User: The target is the UPF0102 protein H0V00_01605 from the Terrabacteria group, possibly just one domain of it, and the binder is a nanobody.

Target: MTRTARQGLGAAGERLARRHLEEQGFTFLAANWRYAGGELDLVMRDGDVLIFVEVKTRRGERLGAAEESLTPVQAGRLLRAAQLFLAARPEFADTFWRIDLMAITLGPSGAVSRLTHIPNAVQSP

Starting nanobody: QVQLQESGGGLVQAGGSLRLSCAASGTDISLYIMGWYRQAPGKQREWVAGITRSGRTRYADFVKGRFTISRDNAKNTVFLQMNSLKPEDTAVYYCNRVLGGLPGGLPPWGKGTQVTVSS

Backbone model:
């Protein structure tokens, strides 16, 4: 898969993730946030809790447990990015937050064949 | 050198109460959302309760109204009032600065305080 095709696949996955979460009653705040080396795919709100959502998207038959989990390196990156986001926004200084993972598998037609939402995907050591 | 010192644990019969305290040094807890966590033998540490800088609170589902988190920023101290204790609450309890919602915590951790609930 080429770099441009992976960028397109990721963007499609993020739009699908956002739509799914909005249907569940979450409110959208930001997408593709980048600042000071931190990167966040989606920032959503569930009531008074901020939800930082990492979106993993792939094509083909769903079978990879790795796409439905975060490595320690990925978790550390997300924790730092979440802290950077919060530090830049005083209005959220006193807000509970969490990091979720959404894993999306697209079938050959581009339709969603599997969507898994894993709340609290980043855990304290 | 951040230090967190938990105290107030002990042995109590089911239905009883305990009040846990967490004295912090090397950090100003008024700048943080604070939380209580617990770890039973052979299990992962789990979030119990959190309190924002302004005093808004959240609790894990298993608490079911039995615990109350509070803070005294002037004393740099966090508390957990534990009522209607059950044997399932047996664990080492830790306080920490919340690194996010559940289950985040910001190292270092204290030694914790043992809570043992007999049936």
């Amino acid at each position: 898969m080429t770099r441009t095709a992976r960028q397109g696949l990721g963007a499609a996955g993020e739009r699908l993730a956002r739509r799914h979460l909005e249907e569940q009653g979450f409110t959208f705040l930001a997408a593709n946030w980048r600042y000071a080396g931190g990167e966040l795919d989606l920032v959503m709100r569930d009531g008074d809790v901020l939800i930082f959502v990492e979106v993993k998207t792939r094509r083909g038959e769903r079978l990879g447990a790795a796409e439905e989990s975060l490595t320690p390196v990925q978790a550390g990156r997300l924790l730092r990015a979440a802290q950077l986001f919060l530090a830049a926004r005083p209005e959220f200084a006193d807000t509970f937050w969490r990091i979720d993972l959404m894993a999306i598998t697209l079938g050959p037609s581009g339709a969603v064949s599997r969507l898994t939402h894993i709340p609290n995907a980043v855990q304290s050591p | 050198q951040v230090q967190l010192q938990e105290s107030g644990g002990g042995l109590v019969q089911a239905g009883g109460s305990l009040r846990l305290s967490c004295a912090a040094s090397g950090t100003d807890i008024s700048l943080y959302i604070m939380g209580w966590y617990r770890q039973a033998p052979g299990k992962q540490r789990e979030w119990v309760a959190g309190i924002t800088r302004s005093g808004r609170t959240r609790y894990a589902d298993f608490v079911k109204g039995r615990f109350t988190i509070s803070r005294d920023n002037a004393k740099n101290t966090v508390f957990l009032q534990m009522n209607s204790l059950k044997p399932e609450d047996t664990a080492v309890y830790y306080c920490n600065r919340v690194l996010g919602g559940l289950p985040g915590g910001l190292p270092p951790w204290g030694k914790g305080t043992q809570v043992t609930v007999s049936s």

Where do they meet?

Model: Mainly at the target's loop around Asp94 and Phe96, with further contacts at Asp48, Val49, Gln123 and Ser124. Numbering is sequential along each chain, not by antibody convention. All structures and outcomes here are computed, and none is confirmed by experiment.

User: Each candidate mutates the best design so far. What does P103G do, in CDR3, where proline rests against the target's Gln123?

Model: It outperforms the starting nanobody in silico and is kept. Gly103's backbone hydrogen-bonds to the target's Asn120 and Ser124, and two more hydrogen bonds appear elsewhere. Removing proline's ring frees a backbone NH and probably lets the loop settle closer.

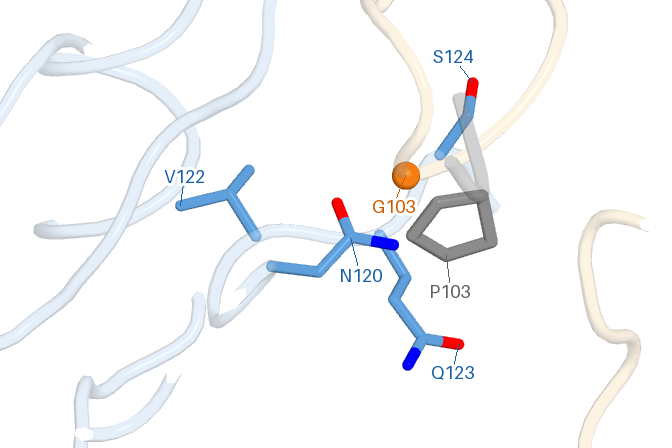
P103G near the target's Asn120 and Ser124, with the old side chain gray, the new one orange and target residues blue. Here and below, any dashes link polar atoms that lie close in one sampled model; the text follows the consensus of the predictions, so the two can differ.

User: What about T57F in CDR2 with P107K in CDR3? The old residues only graze the target's Phe96 and Ser124, respectively.

Model: The pair underperforms in silico and is dropped. Neither new side chain makes much contact, and the binder's Trp109 loses a hydrogen bond to the target's Pro125. Either mutation could be responsible.

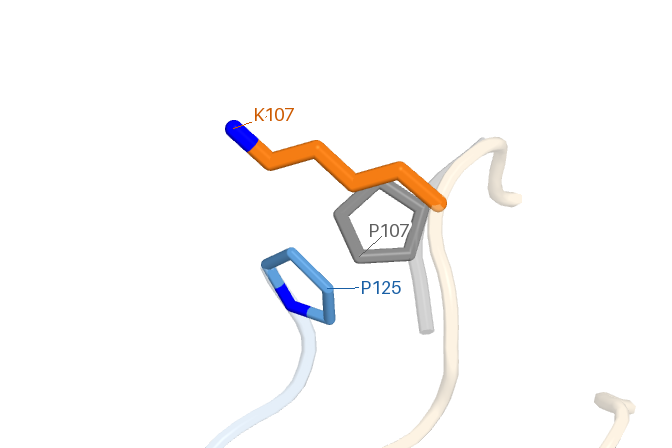
P107K near the target's Pro125, with the old binder overlaid on the new pose.

User: And R58N? This CDR2 arginine forms a salt bridge with the target's Asp48 and lies against Val49 and Phe96.

Model: This candidate outperforms the best design so far in silico and replaces it. Asn58 keeps only the Phe96 contact, but the binder's Trp47 now reaches Phe96 too, and its Leu102 meets the target's Arg98. A shorter side chain may allow closer packing that outweighs the lost salt bridge.

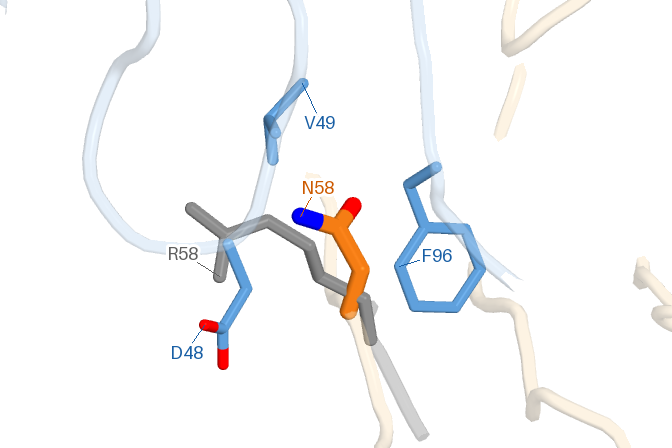
R58N with the target's Asp48, Val49 and Phe96.

User: How about S54N with G101F? In CDR2, Ser54 hydrogen-bonds to the target's Asp94; in CDR3, Gly101 just brushes its Trp97.

Model: Together they outperform in silico, so both carry forward. Asn54 retains a backbone bond to Asp94. Phe101 nestles among the target's Leu79, Trp97, Arg98, Ile99 and Val122, while the binder's Leu99 and Gly100 gain backbone bonds to Trp97. Covering that largely hydrophobic patch plausibly helps, though neither mutation is tested alone.

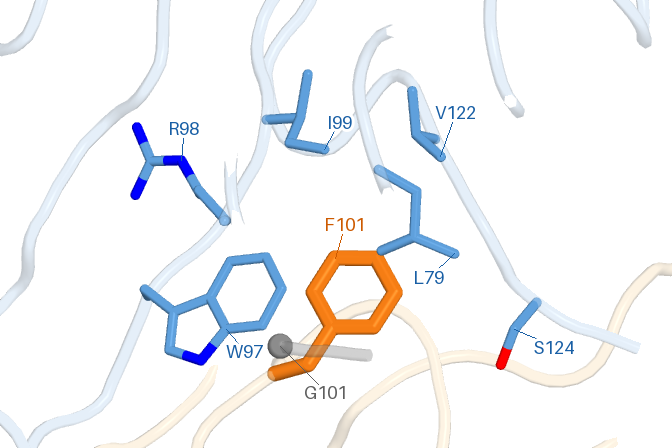
G101F among the target's Leu79, Trp97, Arg98, Ile99 and Val122.

User: What happens with T57D, where threonine sits at the fringe of the target's Phe96?

Model: In silico, it underperforms. Aspartate stays just as peripheral, and the binder's Trp47 loses contact with Phe96. Negative charge may be unwelcome near this aromatic ring, but the contacts offer little explanation.

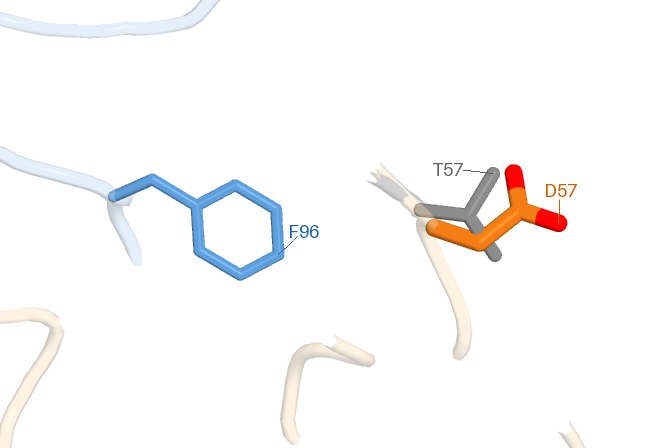
T57D beside the target's Phe96.

User: And L99F with G103T? These CDR3 residues make backbone bonds to the target's Trp97 and Ser124, respectively.

Model: The combination underperforms in silico by a wide margin. Both bonds survive, and Thr103 adds contacts with the target's Asn120, Val122 and Gln123. However, the binder's Phe101 loses the target's Ile99, suggesting a shifted loop. This candidate cannot separate the two mutations.

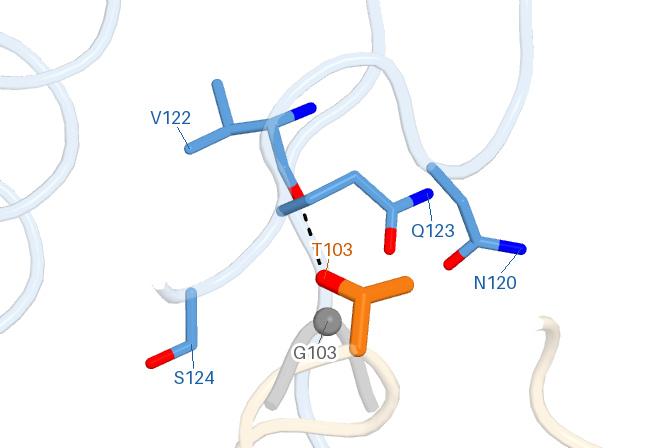
G103T with the target's Asn120, Val122, Gln123 and Ser124.

User: What does G103T do alone, replacing the glycine bonded to the target's Ser124?

Model: It also heavily underperforms in silico, so threonine suffices for a large loss. The same new contacts form, and Phe101 again leaves the target's Ile99. As glycine beats both proline and threonine, this position probably needs flexibility or room.

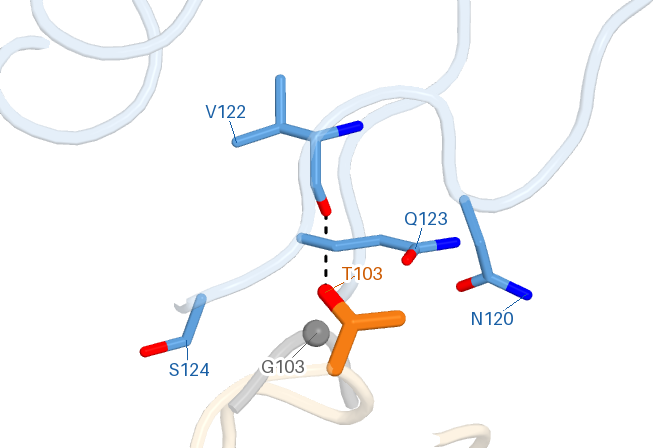
G103T alone, facing the target's Asn120, Gln123 and Ser124.

User: In CDR1, Ile33 lies across the target's Asp94, Thr95 and Phe96. How does I33V fare?

Model: It underperforms badly in silico. Valine touches only Phe96; one carbon smaller, it seems too short to span the loop.

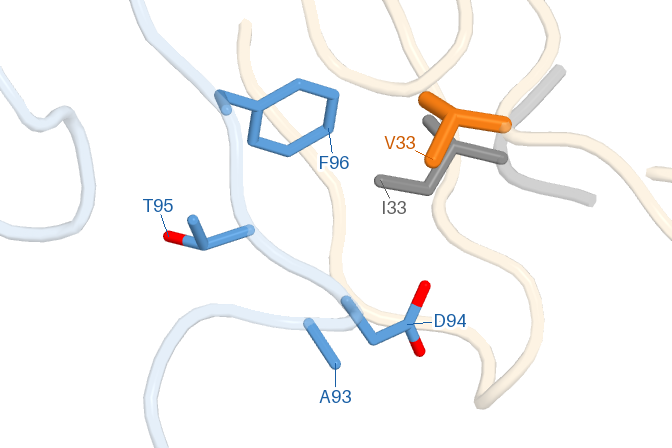
I33V beside the target's Asp94, Thr95 and Phe96.

User: And I33H, against those same three residues?

Model: Histidine, too, substantially underperforms isoleucine in silico. It reaches Asp94 and Phe96 but misses Thr95. Despite some new packing elsewhere, the binder's Arg53 loses Asp94 and its Trp47 loses Phe96. A flat, polar ring may fit this space poorly.

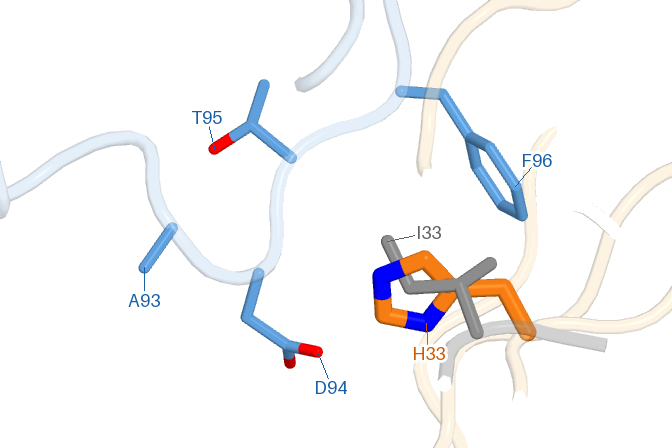
I33H against the target's loop from Ala93 to Phe96.

User: What about F101E, where phenylalanine fills the target's patch around Trp97 and Ile99?

Model: The candidate sharply underperforms in silico. Glutamate trades that packing for a hydrogen bond to the target's Ser124, and the binder's Gly103 loses its own bond there. A charged side chain is probably a poor cover for this greasy surface.

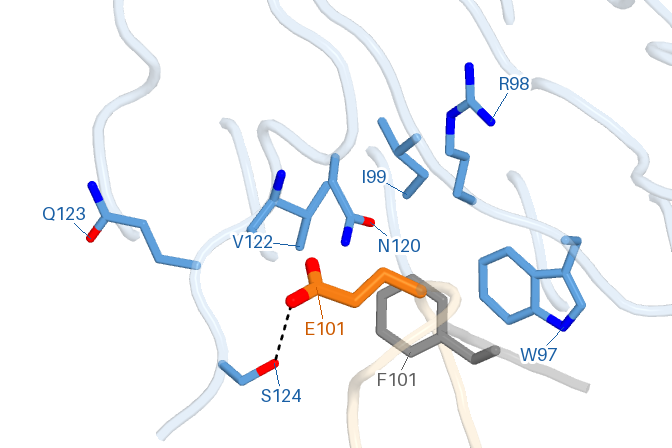
F101E near the target's Trp97, Ile99 and Ser124.

User: Gly105 in CDR3 now has no consistent target contact. What does G105P do?

Model: It underperforms in silico, and by a lot. Proline makes no lasting contact either, so contacts don't explain the loss. Its ring may restrict the loop's shape.

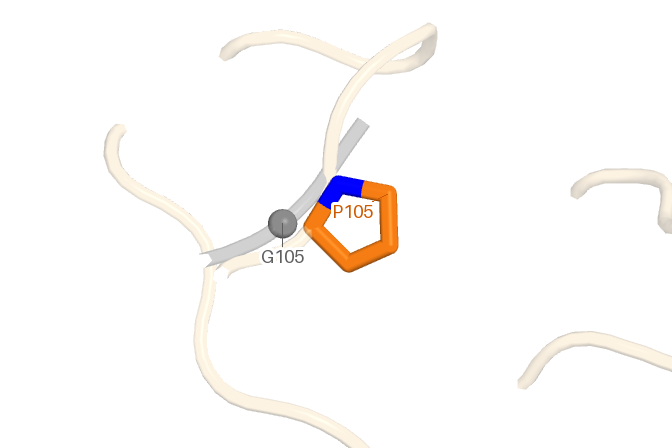
G105P, with no target residue close enough to draw.

User: And N54K with G105S? Asn54's backbone bonds to the target's Asp94, while Gly105 lies free.

Model: These mutations underperform in silico and are discarded. Lys54 keeps the backbone bond without adding a salt bridge, and Ser105 merely skims the target's Ser124. The cause is unclear.

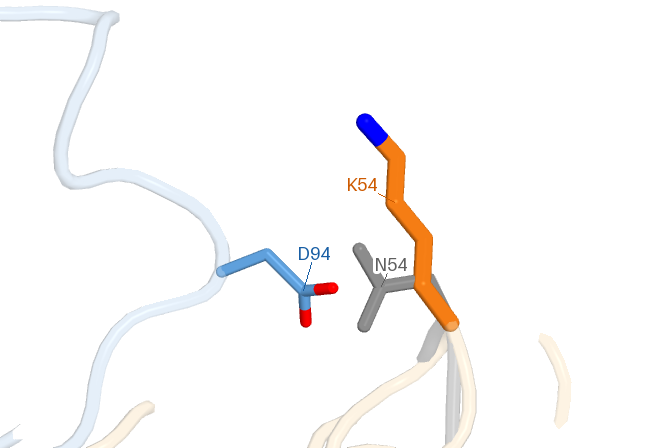
N54K beside the target's Asp94.

User: How about T52F, in CDR2, where threonine sits against the target's Asp94 and Phe96?

Model: It greatly underperforms in silico. No reliable pose emerges, so new contacts cannot be described. The ring may be too bulky for this spot.

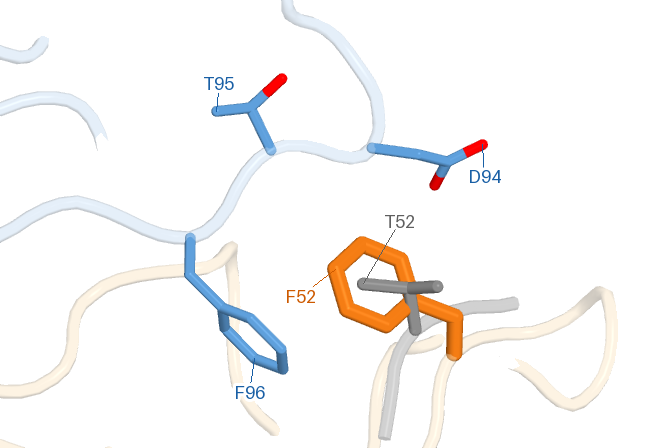
T52F with the target's Asp94, Thr95 and Phe96.

User: What of I33L with L102I? Ile33 spans the target's Asp94 to Phe96. In CDR3, Leu102 touches the target's Phe96 and Arg98 and pairs its backbone with Trp97.

Model: This pair outperforms in silico and becomes the best design so far. Leu33 keeps all three contacts. Ile102 keeps Phe96 and the backbone bond, but leans on Trp97 instead of Arg98. The binder's Val98 gains Phe96, and its Asn58 shifts to the target's Val49. Changing branching at constant size may refine the fit, though neither mutation can be credited alone.

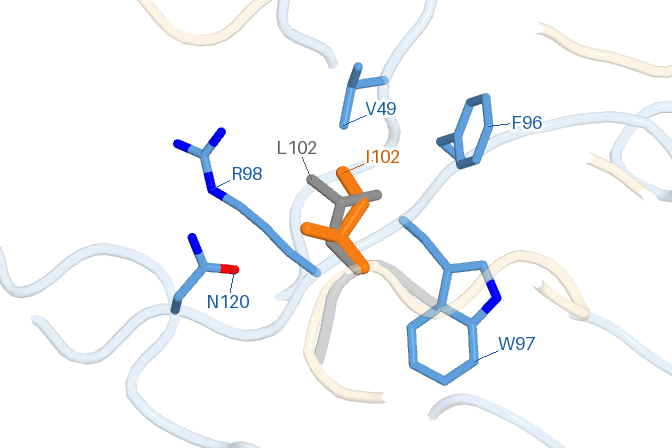
L102I near the target's Phe96, Trp97 and Arg98.

User: And G100E with G104Y, both in CDR3? Gly100 pairs with the target's Trp97 backbone, and Gly104 lightly touches its Ser124.

Model: In silico, this candidate underperforms severely. Glu100 keeps the backbone bond and contacts the target's Thr95, which the binder's Leu33 loses; Tyr104 rests on Ser124. Crowding or reduced flexibility at either position could be responsible.

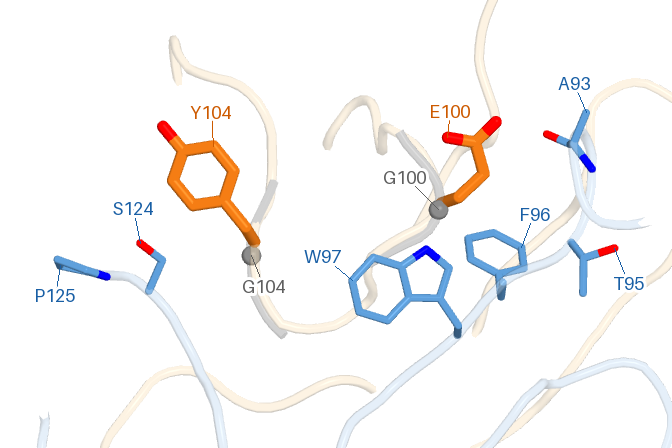
G100E and G104Y near the target's Thr95, Trp97 and Ser124.

User: What about R53K? This CDR2 arginine hydrogen-bonds to the target's Ala93 and holds Asp94 through a salt bridge, packing and a backbone bond.

Model: It performs about the same in silico, so arginine stays. Lysine keeps the packing and backbone bond but loses the other two interactions, suggesting those add little.

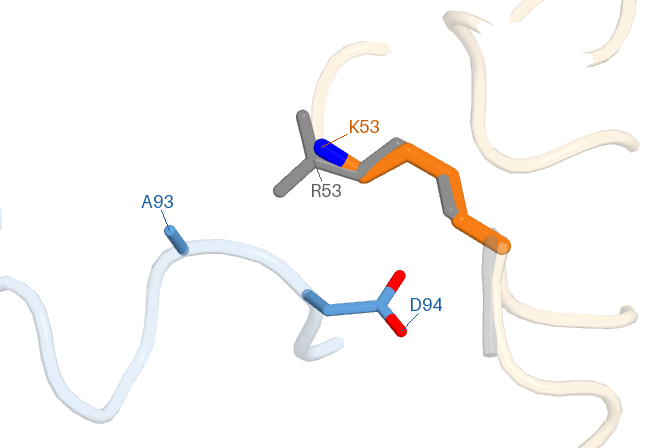
R53K beside the target's Ala93 and Asp94.

User: Which design is best overall?

Model: The one carrying I33L, S54N, R58N, G101F, L102I and P103G. It far outperforms the starting nanobody in silico, with a confidently predicted interface.

Final nanobody: QVQLQESGGGLVQAGGSLRLSCAASGTDISLYLMGWYRQAPGKQREWVAGITRNGRTNYADFVKGRFTISRDNAKNTVFLQMNSLKPEDTAVYYCNRVLGFIGGGLPPWGKGTQVTVSS

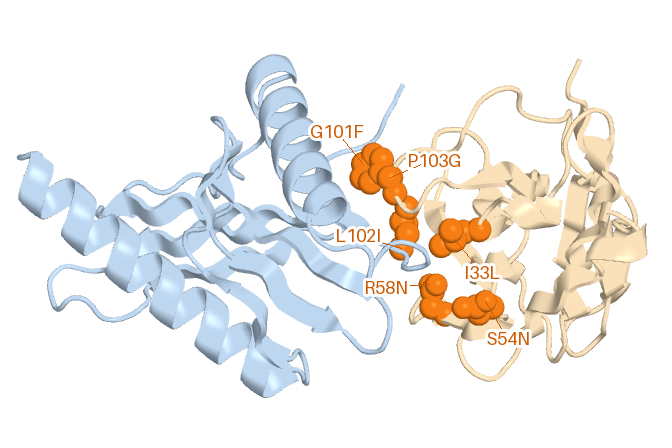
The final complex, with the target pale blue, the binder pale orange and mutated side chains as orange spheres.

User: What does this target want from a binder?

Model: The predictions favor hydrophobic packing supported by hydrogen bonds. The target's Asp94 is held by binder residues Thr52, Arg53, Asn54 and Arg56, with lysine tolerated at 53. Its Phe96 is surrounded by the binder's Leu33, Trp47, Val98 and Ile102. Position 33 suits an aliphatic side chain long enough to reach the target's Thr95 too, and 58 does better with asparagine than arginine.

In CDR3, they favor phenylalanine at 101 over the target's Leu79, Trp97, Ile99 and Val122, backbone pairing from 100 and 102 to Trp97, and glycine at 103 against Ser124. They disfavor bulk at 52, valine or histidine at 33, negative charge at 57 or 101, and threonine or proline replacing the glycines at 103 and 105, respectively, even when a mutation adds contacts.